The target is a cyanobacterial IS200/IS605 family transposase: MKYSLNKGRSCVYKISLHLVFVTKYRKCAITPEMLEVMEECMGSICEGMECQLEEFNGEADHVHLLVDLSPKVAPSVLVNSLKSVSSRKMRQQFGKHLSQFYWGKPQFWSKAYCAVSTGGAPMRVVKRYIQNQDTPLAPPNHRFGRGMRG

The starting antibody Fv: VH: EVQLVESGGGVVQPGRSLRLSCAASGFTFSDSRMHWVRQAPGKGLEWVAVISTFSVLIYYADSVKGRFTISRDNSKSTLYLQMNNLRAEDTAVYYCARRERNYGFGFSRLRQYLDYWGQGTLVTVSS VL: QSVLTQPPSVSAAPGQKVTISCSGSSSKLRRRRMSWYQQLPGTAPKLLIYDNNKRPSGIPDRFSGSKSGTSATLGITGLQTGDEADYYCGTYDASTKSLVFGGGTKLTVL

Predicted complex (target, then binder):
């Protein structure tokens, strides 16, 4: 795989960040329609911070992002914006659906997240992190072939 | 093979309406974001509108916002553009175009380009 | 405002090399992936280059793309008369949710 390098004012850089966000209580609350809105929302947030959302994927209880990170941006600042803005967007647009999982409370993401930098972690490390999250309250076989599907 | 065929263009008077269709084949239409792009005679490309696979994301160029409505029928693999209150500056060839969604090695890749275009349909707005 | 600027025309003889530039003033362009479209006379646009420098299947390797900072370049070597076309750069603006195209460059092969 060839990496494209970015050129800043005084440097050449490529900083990739793998992020995993898991739903609060690991609820299977994410639908395919929600993933479309979420991908767009997170892409817009990344671009507004001079970053780029390179890849996005999701299941009913988590999402996985690959972000080309600006060296000017602390990963924690980016993560906070991604989680808070997307949580508000999900509650705004899909609030009726989410009420069956969170009973109208302003919750969506777990407080914890996984972040792995540069060169990409082996997929095994990322998958182990996801598997080690809280056990879902719903059956684990929520039925995704290509991201989220019914 | 991917095919996109636009229809519904024609000559109309200012203030009138026209509905364009784009019939899609050769790919899973319900997996793709669809766009309209127009080109006035002798001019460059101007993006018009986008609709996502589930129609939950719909955006318009400022020049058409409030007058044009993009829609899709996934069961018929067809994209639509309802154009109301047409103006002379809406005269153009209208192309439908696909923004491919691609699943890579464990991840879906964000596409930032239009990989297939129809041949276009001409809309002429003149009195 | 994201405006992509291209020269209105370029020309070169068959067998020669030509480059077509595409630049913008927004710093957000540093990270945006650029695409290029070829529009032969009387036809619809066709994707020529994506992700700054990648070619779709069926595009010969004499077409190349590069990007540095907020500027992108399309290179065409071994020019043929069939390359005479309009060329557009483009990118997706995730903040405004729109596709942005350059004004186009007419390539004449003399």
């Amino acid at each position: 795989m060839k990496y494209s390098l970015n050129k800043g004012r005084s440097c050449v850089y490529k900083i990739s960040l793998h992020l995993v966000f898991v739903t609060k209580y690991r609820k299977c609350a994410i639908t395919p329609e929600m993933l479309e809105v979420m991908e767009e929302c997170m892409g817009s947030i990344c671009e507004g911070m001079e970053c780029q959302l390179e890849e996005f994927n999701g299941e009913a209880d988590h999402v996985h992002l690959l972000v080309d990170l600006s060296p000017k941006v602390a990963p924690s600042v980016l993560v906070n914006s991604l989680k808070s803005v997307s949580s508000r967007k999900m509650r705004q647009q899909f609030g009726k659906h989410l009420s069956q999982f969170y009973w109208g409370k302003p919750q969506f993401w777990s407080k914890a997240y996984c972040a792995v930098s540069t060169g990409g972690a082996p997929m095994r490390v990322v998958k182990r992190y996801i598997q080690n999250q809280d056990t879902p309250l719903a059956p684990p076989n929520h039925r995704f072939g290509r991201g989220m599907r019914g | 093979e991917v095919q996109l065929v636009e229809s519904g263009g024609g000559v109309v008077q200012p203030g009138r309406s026209l509905r364009l269709s784009c019939a899609a084949s050769g790919f899973t239409f319900s997996d793709s974001r669809m766009h309209w792009v127009r080109q006035a005679p002798g001019k460059g490309l101007e993006w018009v509108a986008v609709i996502s696979t589930f129609s939950v994301l719909i955006y318009y160029a400022d020049s058409v916002k409030g007058r044009f409505t993009i829609s899709r029928d996934n069961s018929k693999s067809t994209l639509y553009l309802q154009m109301n209150n047409l103006r002379a500056e809406d005269t153009a060839v209208y192309y439908c175009a696909r923004r491919e969604r691609n699943y890579g090695f464990g991840f879906s890749r964000l596409r930032q380009y239009l990989d297939y275009w129809g041949q276009g349909t001409l809309v002429t707005v003149s009195s | 405002q994201s405006v992509l600027t291209q020269p209105p025309s370029v020309s070169a003889a068959p067998g020669q090399k030509v480059t077509i530039s595409c630049s913008g003033s927004s710093s957000k362009l540093r990270r945006r992936r650029m695409s290029w479209y070829q529009q032969l006379p009387g036809t619809a646009p066709k994707l020529l280059i994506y992700d700054n420098n990648k070619r779709p299947s069926g595009i010969p390797d004499r077409f190349s793309g590069s990007k540095s900072g907020t500027s992108a370049t399309l290179g065409i070597t071994g020019l043929q008369t069939g390359d005479e076309a309009d060329y557009y750069c483009g990118t997706y603006d995730a903040s405004t949710k729109s596709l942005v195209f350059g004004g186009g460059t007419k390539l004449t092969v003399l």

The site is acidic, spanning a helix that bears Glu36, Glu39, Glu40 and Glu47, a strand running through Glu54, and nearby loops. Binder residues are marked VH or VL and numbered sequentially along each chain; unmarked residues are the target's. All structures and outcomes here are computed predictions, and real binding may differ.

Step 1 combines VH p.Asp31Glu, p.Phe54Leu and p.Phe105Ser. Of the old residues, only VH Phe54 in CDR-H2 holds steady contacts, resting against Pro32, Glu33 and Glu36. The result is expected to be a stronger binder and becomes the running best. VH Leu54 keeps those contacts, VH Glu31 makes none, and VH Ser105 meets Glu59 and hydrogen-bonds through its backbone to His64. A smaller residue may let CDR-H3 settle closer, though no swap is isolated.

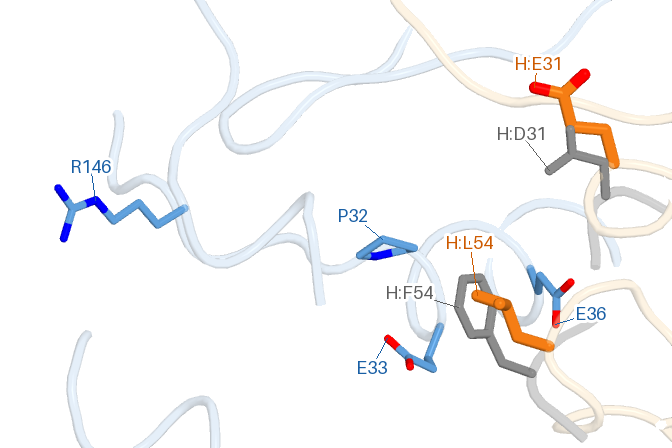
VH p.Phe54Leu and p.Asp31Glu, with target Pro32, Glu33 and Glu36; old side chains are gray, new ones orange and the target's blue. The close-ups each come from a single predicted structure, whose polar contacts are dashed; only those that persist from model to model count as bonds in the text.

Step 2 makes VH p.Arg101Tyr and p.Leu110Pro in CDR-H3. VH Arg101 forms a salt bridge with Glu39 and bonds to the Phe56 backbone, while VH Leu110 pairs backbones with Glu54. A weaker binder is expected. The pose shifts, VH Tyr101 finds no steady partner, and VH Pro110 loses the pairing. Tyrosine lacks the charge and proline the backbone NH, so either could be responsible.

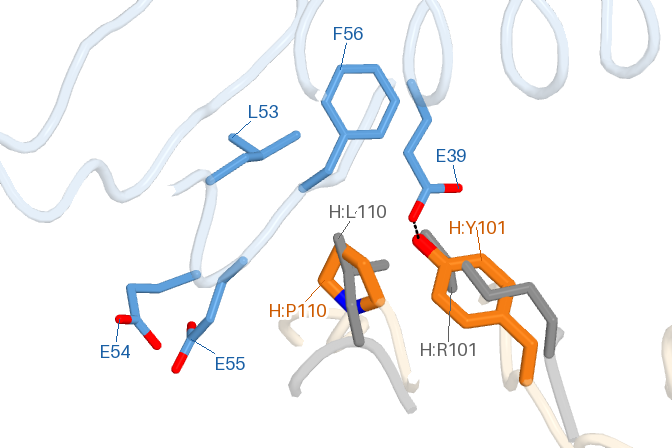
VH p.Leu110Pro and p.Arg101Tyr near target Glu39 and Leu53 to Phe56, with the old binder overlaid on the new pose.

Step 3 brings VH p.Tyr103Leu, p.Gly104Tyr and p.Leu110Met. VH Tyr103 lies against Leu35, Glu36 and Phe56 and hydrogen-bonds to Glu39; VH Gly104 bonds to Asn57 and Gly58; VH Leu110 lines the strand. This design is expected to be a much weaker binder. VH Leu103 only grazes Asn57, VH Tyr104 trades its bonds for contact with Glu59, and VH Met110 loses the Glu54 pairing. The loop probably depends on a close fit that these shapes disrupt.

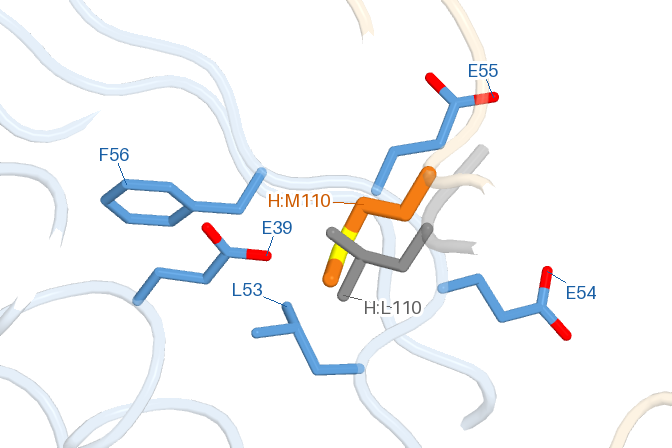
VH p.Leu110Met beside target Glu39 and Leu53 to Phe56.

Step 4 pairs VH p.Gln112Arg with VL p.Arg30Gln. VH Gln112 brushes Gln52 and Leu53, and VL Arg30 has no steady contact. Together they give what is expected to be a stronger binder, the new running best. VH Arg112 hydrogen-bonds to the Leu53 backbone, while VL Gln30 stays unengaged and VH Tyr59 leaves Glu40. Arginine's reach and charge plausibly suit this acidic surface.

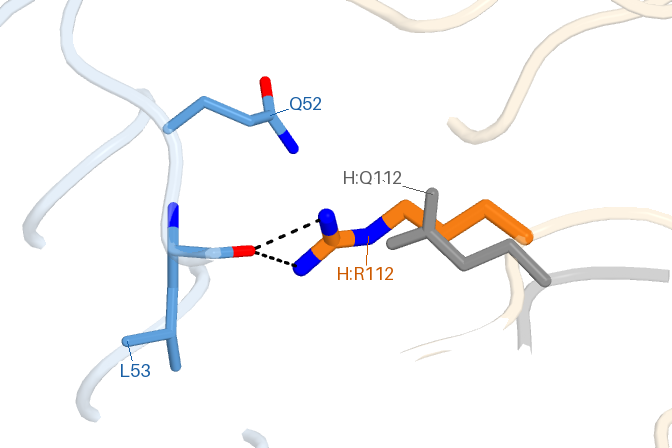
VH p.Gln112Arg with target Gln52 and Leu53.

Step 5 tries VH p.Ser105Tyr and p.Arg112Asn. VH Ser105 has no steady contact in the current model, and VH Arg112 holds the Leu53 backbone. The expectation is a far weaker binder. VH Tyr105 merely skims Asn57 and Glu59, and VH Asn112 makes no lasting contact. Asparagine is likely too short, and the ring may also fit poorly.

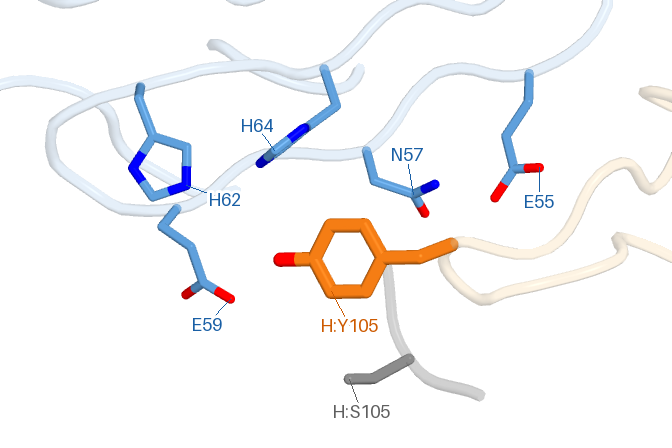
VH p.Ser105Tyr near target Asn57, Glu59 and His64, with the old binder overlaid on the new pose.

Step 6 applies VH p.Leu54Ala, VH p.Arg109Lys and VL p.Ser95Thr. VH Leu54 covers Pro32, Glu33 and Glu36; VH Arg109 lightly touches Glu54 and Glu55, as VL Ser95 does Glu47. The variant is expected to be a weaker binder. VH Ala54 retains only Glu33, the other replacements remain peripheral, and VL Lys97 loses a salt bridge to Glu40. Reduced coverage of the helix is a plausible cause.

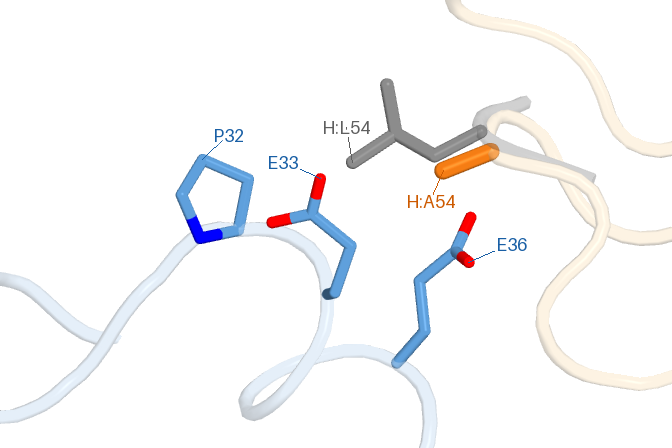
VH p.Leu54Ala with target Pro32, Glu33 and Glu36.

Step 7 joins VH p.Phe107Pro to VH p.Arg112Asn. Here VH Phe107 just brushes Glu55 and Asn57, while VH Arg112 bonds to Leu53. A much weaker binder is expected. VH Pro107 sits against Glu55, VH Asn112 again finds nothing, and salt bridges to Glu39 and Glu40 disappear elsewhere. The swap shared with step 5 casts suspicion on losing the arginine, although proline could distort the loop too.

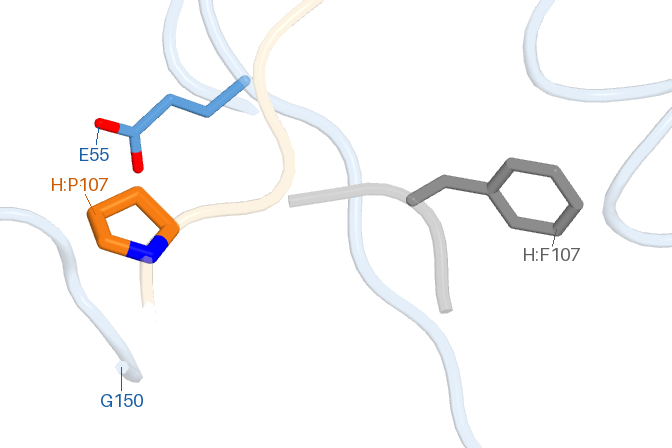
VH p.Phe107Pro near target Glu55, with the old binder overlaid on the new pose.

Step 8 makes VH p.Ser55Asn and p.Leu57Val in CDR-H2. VH Ser55 grazes Glu36, and VH Leu57 rests on Glu36, Val37 and Glu40. Expected to be a stronger binder, this design takes over as the running best. Both replacements keep the same partners. Around them, VH Arg33 gains a salt bridge to Glu40 as VL Lys97 loses one, and VH Val56 meets Val37. The shorter valine may seat the loop more snugly.

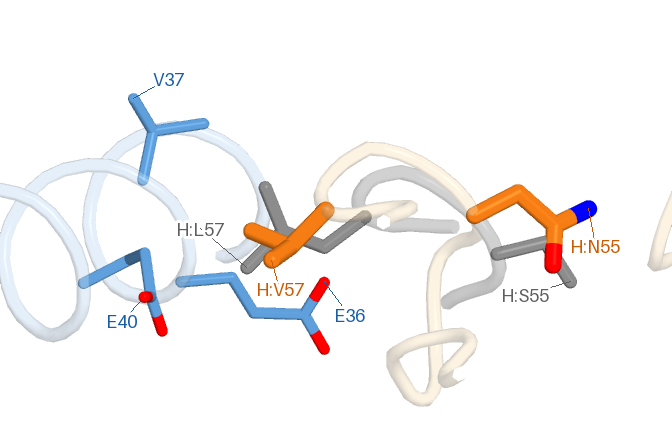
VH p.Leu57Val and p.Ser55Asn with target Glu36, Val37 and Glu40.

Step 9 tests VH p.Glu31Asp, VH p.Asn55Asp and VL p.Met34Ile. Only VH Asn55 touches the target, faintly, at Glu36. The variant is expected to be a comparable binder, and the running best stands. VH Asp55 is just as marginal and the others stay out of contact, which may explain why added negative charge is tolerated.

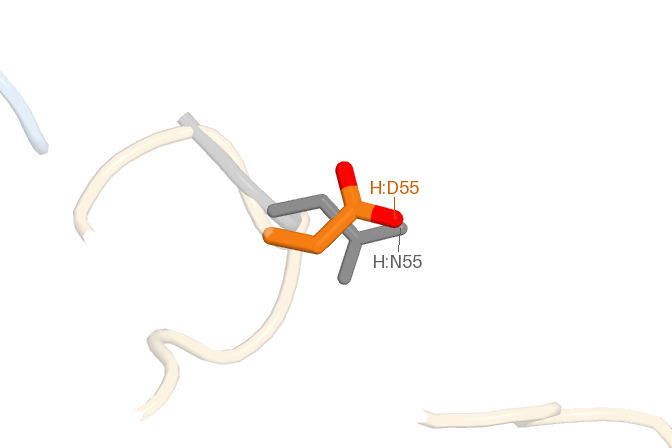
VH p.Asn55Asp, with no target residue near enough to draw.

Step 10 couples VH p.Arg99Gln with VL p.Met34Ile, at positions without steady target contacts. Here the binder is expected to be weaker. Neither replacement engages the target, yet VH Arg33 and VH Tyr103 lose their bonds to Glu39, and VH Arg101 its bond to Phe56. Since the VL swap was tolerated in step 9, VH Arg99 may help indirectly, through charge or loop support.

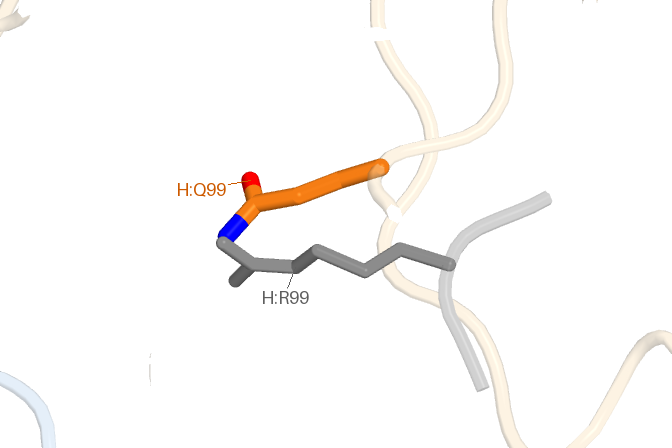
VH p.Arg99Gln, with no target residue within drawing range.

Step 11 uses VH p.Asn55Asp and VL p.Met34Ile alone, the first at the fringe of Glu36 and the second away from the target. The binder is expected to be neither stronger nor weaker, so nothing is carried forward. Their contacts are unchanged, although VH Arg112 loses a bond to Gln52. Comparison with step 9 suggests that aspartate and glutamate serve equally at VH position 31.

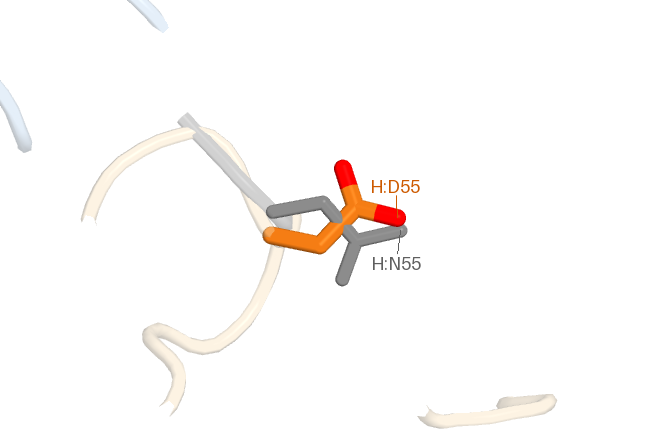
VH p.Asn55Asp, without any target residue close enough to show.

Step 12 introduces VH p.Leu54Trp, VH p.Tyr103Asn and VL p.Arg32Tyr. VH Leu54 covers the Pro32 patch, VH Tyr103 spans Leu35, Glu36, Glu39 and Phe56, and VL Arg32 forms a salt bridge with Glu47. The combination is expected to be a far weaker binder. VH Trp54 preserves its contacts, but VH Asn103 loses them all, and VL Tyr32 offers Glu47 only a neutral hydrogen bond. As in step 3, removing the VH tyrosine may be costly.

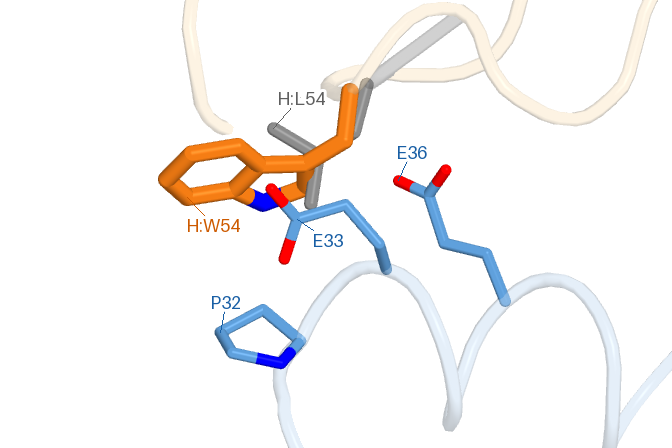
VH p.Leu54Trp with target Pro32, Glu33 and Glu36.

Step 13 makes VL p.Arg31Gln, p.Arg33Tyr and p.Ser95Asp. VL Arg31 lies along Cys51, Gln52 and Ser70, bonding to the Glu50 backbone and pairing with Asp68. VL Arg33 pairs with Glu54, and VL Ser95 touches Glu47. What emerges is expected to be a much weaker binder. VL Gln31 bonds only to Tyr13, VL Tyr33 hydrogen-bonds to Glu54, and VL Asp95 leaves Glu47. Lost salt bridges and added negative charge probably both hurt.

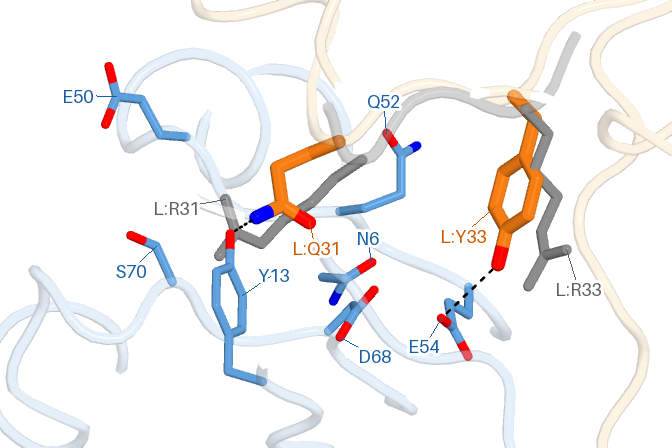
VL p.Arg31Gln and p.Arg33Tyr among target Tyr13, Glu50, Gln52, Glu54, Asp68 and Ser70.

Step 14 combines VL p.Arg31Ser, p.Arg32Tyr and p.Ala94Ile. The arginines pair with Asp68 and Glu47 respectively, and VL Ala94 nestles against Gly43 and Glu47. A far weaker binder is expected. VL Ser31 reaches only Gln52, VL Tyr32 hydrogen-bonds to Glu47, and VL Ile94 hardly meets the helix. Neutral bonds again seem poor substitutes for charge pairs, and isoleucine may be too bulky.

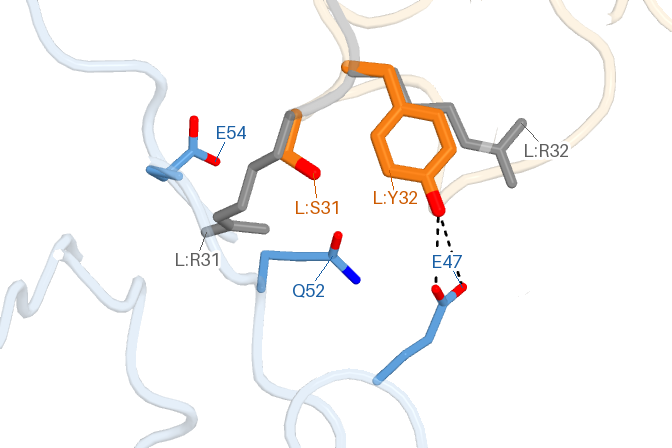
VL p.Arg31Ser and p.Arg32Tyr near target Glu47, Gln52 and Glu54, with the old binder overlaid on the new pose.

Step 15 tries VH p.Phe107Trp, VL p.Ser27Tyr and VL p.Gln30Glu. VH Phe107 now rests on His64 and Met123, VL Ser27 bonds to Glu50, and VL Gln30 is free. An equally strong binder is expected, leaving the running best in place. VH Trp107 meets Glu55, His64 and Leu65, while neither VL replacement holds the target. The larger ring may offset the lost bond and some lost packing by VH Tyr103.

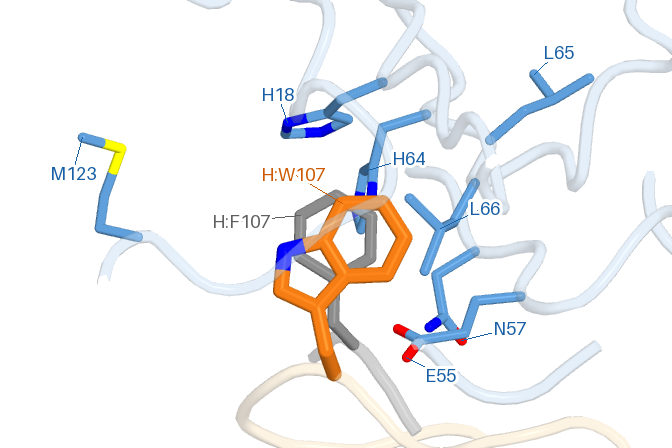
VH p.Phe107Trp among target Glu55, His64, Leu65 and Met123.

Step 16 applies VH p.Leu54Met, VH p.Arg109Leu and VL p.Lys97Val. The old residues respectively cover the Pro32 patch, form a salt bridge with Glu54 and touch Glu40. This design is expected to be a binder of similar strength and is not adopted. Each replacement lies against the same partners, without the Glu54 salt bridge. VH Arg33 and VH Arg101 lose their bridges to Glu39, but VH Arg99 gains one, perhaps compensating.

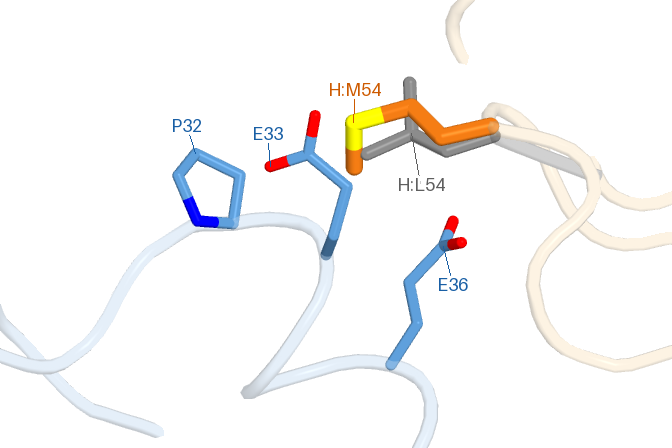
VH p.Leu54Met with target Pro32, Glu33 and Glu36.

The overall best comes from step 8 and carries the swaps of steps 1, 4 and 8. It has a confidently modelled interface and is expected to be a much stronger binder than the start: VH: EVQLVESGGGVVQPGRSLRLSCAASGFTFSESRMHWVRQAPGKGLEWVAVISTLNVVIYYADSVKGRFTISRDNSKSTLYLQMNNLRAEDTAVYYCARRERNYGSGFSRLRRYLDYWGQGTLVTVSS VL: QSVLTQPPSVSAAPGQKVTISCSGSSSKLQRRRMSWYQQLPGTAPKLLIYDNNKRPSGIPDRFSGSKSGTSATLGITGLQTGDEADYYCGTYDASTKSLVFGGGTKLTVL

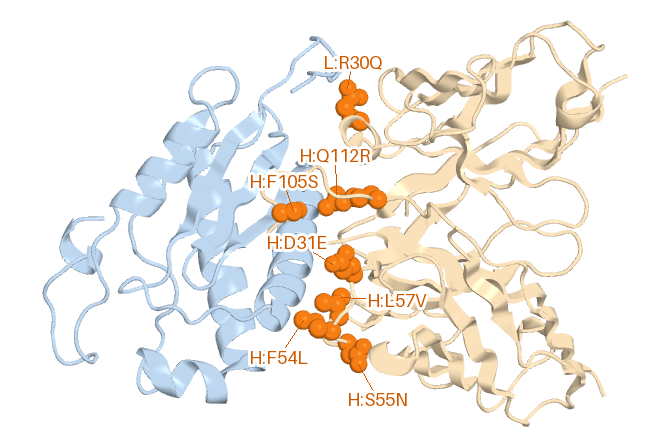
The final complex, with the target pale blue, the binder pale orange and side chains that differ from the start as orange spheres.

For this target, the predictions favor positive charge placed against the acidic surface: VH Arg33 and VH Arg101 near Glu39, and VL Arg31, VL Arg32 and VL Arg33 facing Asp68, Glu47 and Glu54. They also favor a long arginine at VH position 112 to reach Leu53, and keeping VH Arg99. Packing comes from a sizeable hydrophobic residue at VH position 54, compact VH Val57, VH Tyr103 between helix and strand, and an aromatic at VH position 107, while VH Leu110 pairs backbones with Glu54.

Because the swaps come in groups, these assignments remain inferences. The predictions argue against neutralizing the contacting VL arginines, shrinking the side chains at VH positions 54, 103 or 112, putting proline at VH positions 107 or 110, and adding bulk at VH positions 104 and 105 or VL position 94. VH positions 31, 55 and 109 and VL positions 30, 34 and 97 appear more forgiving.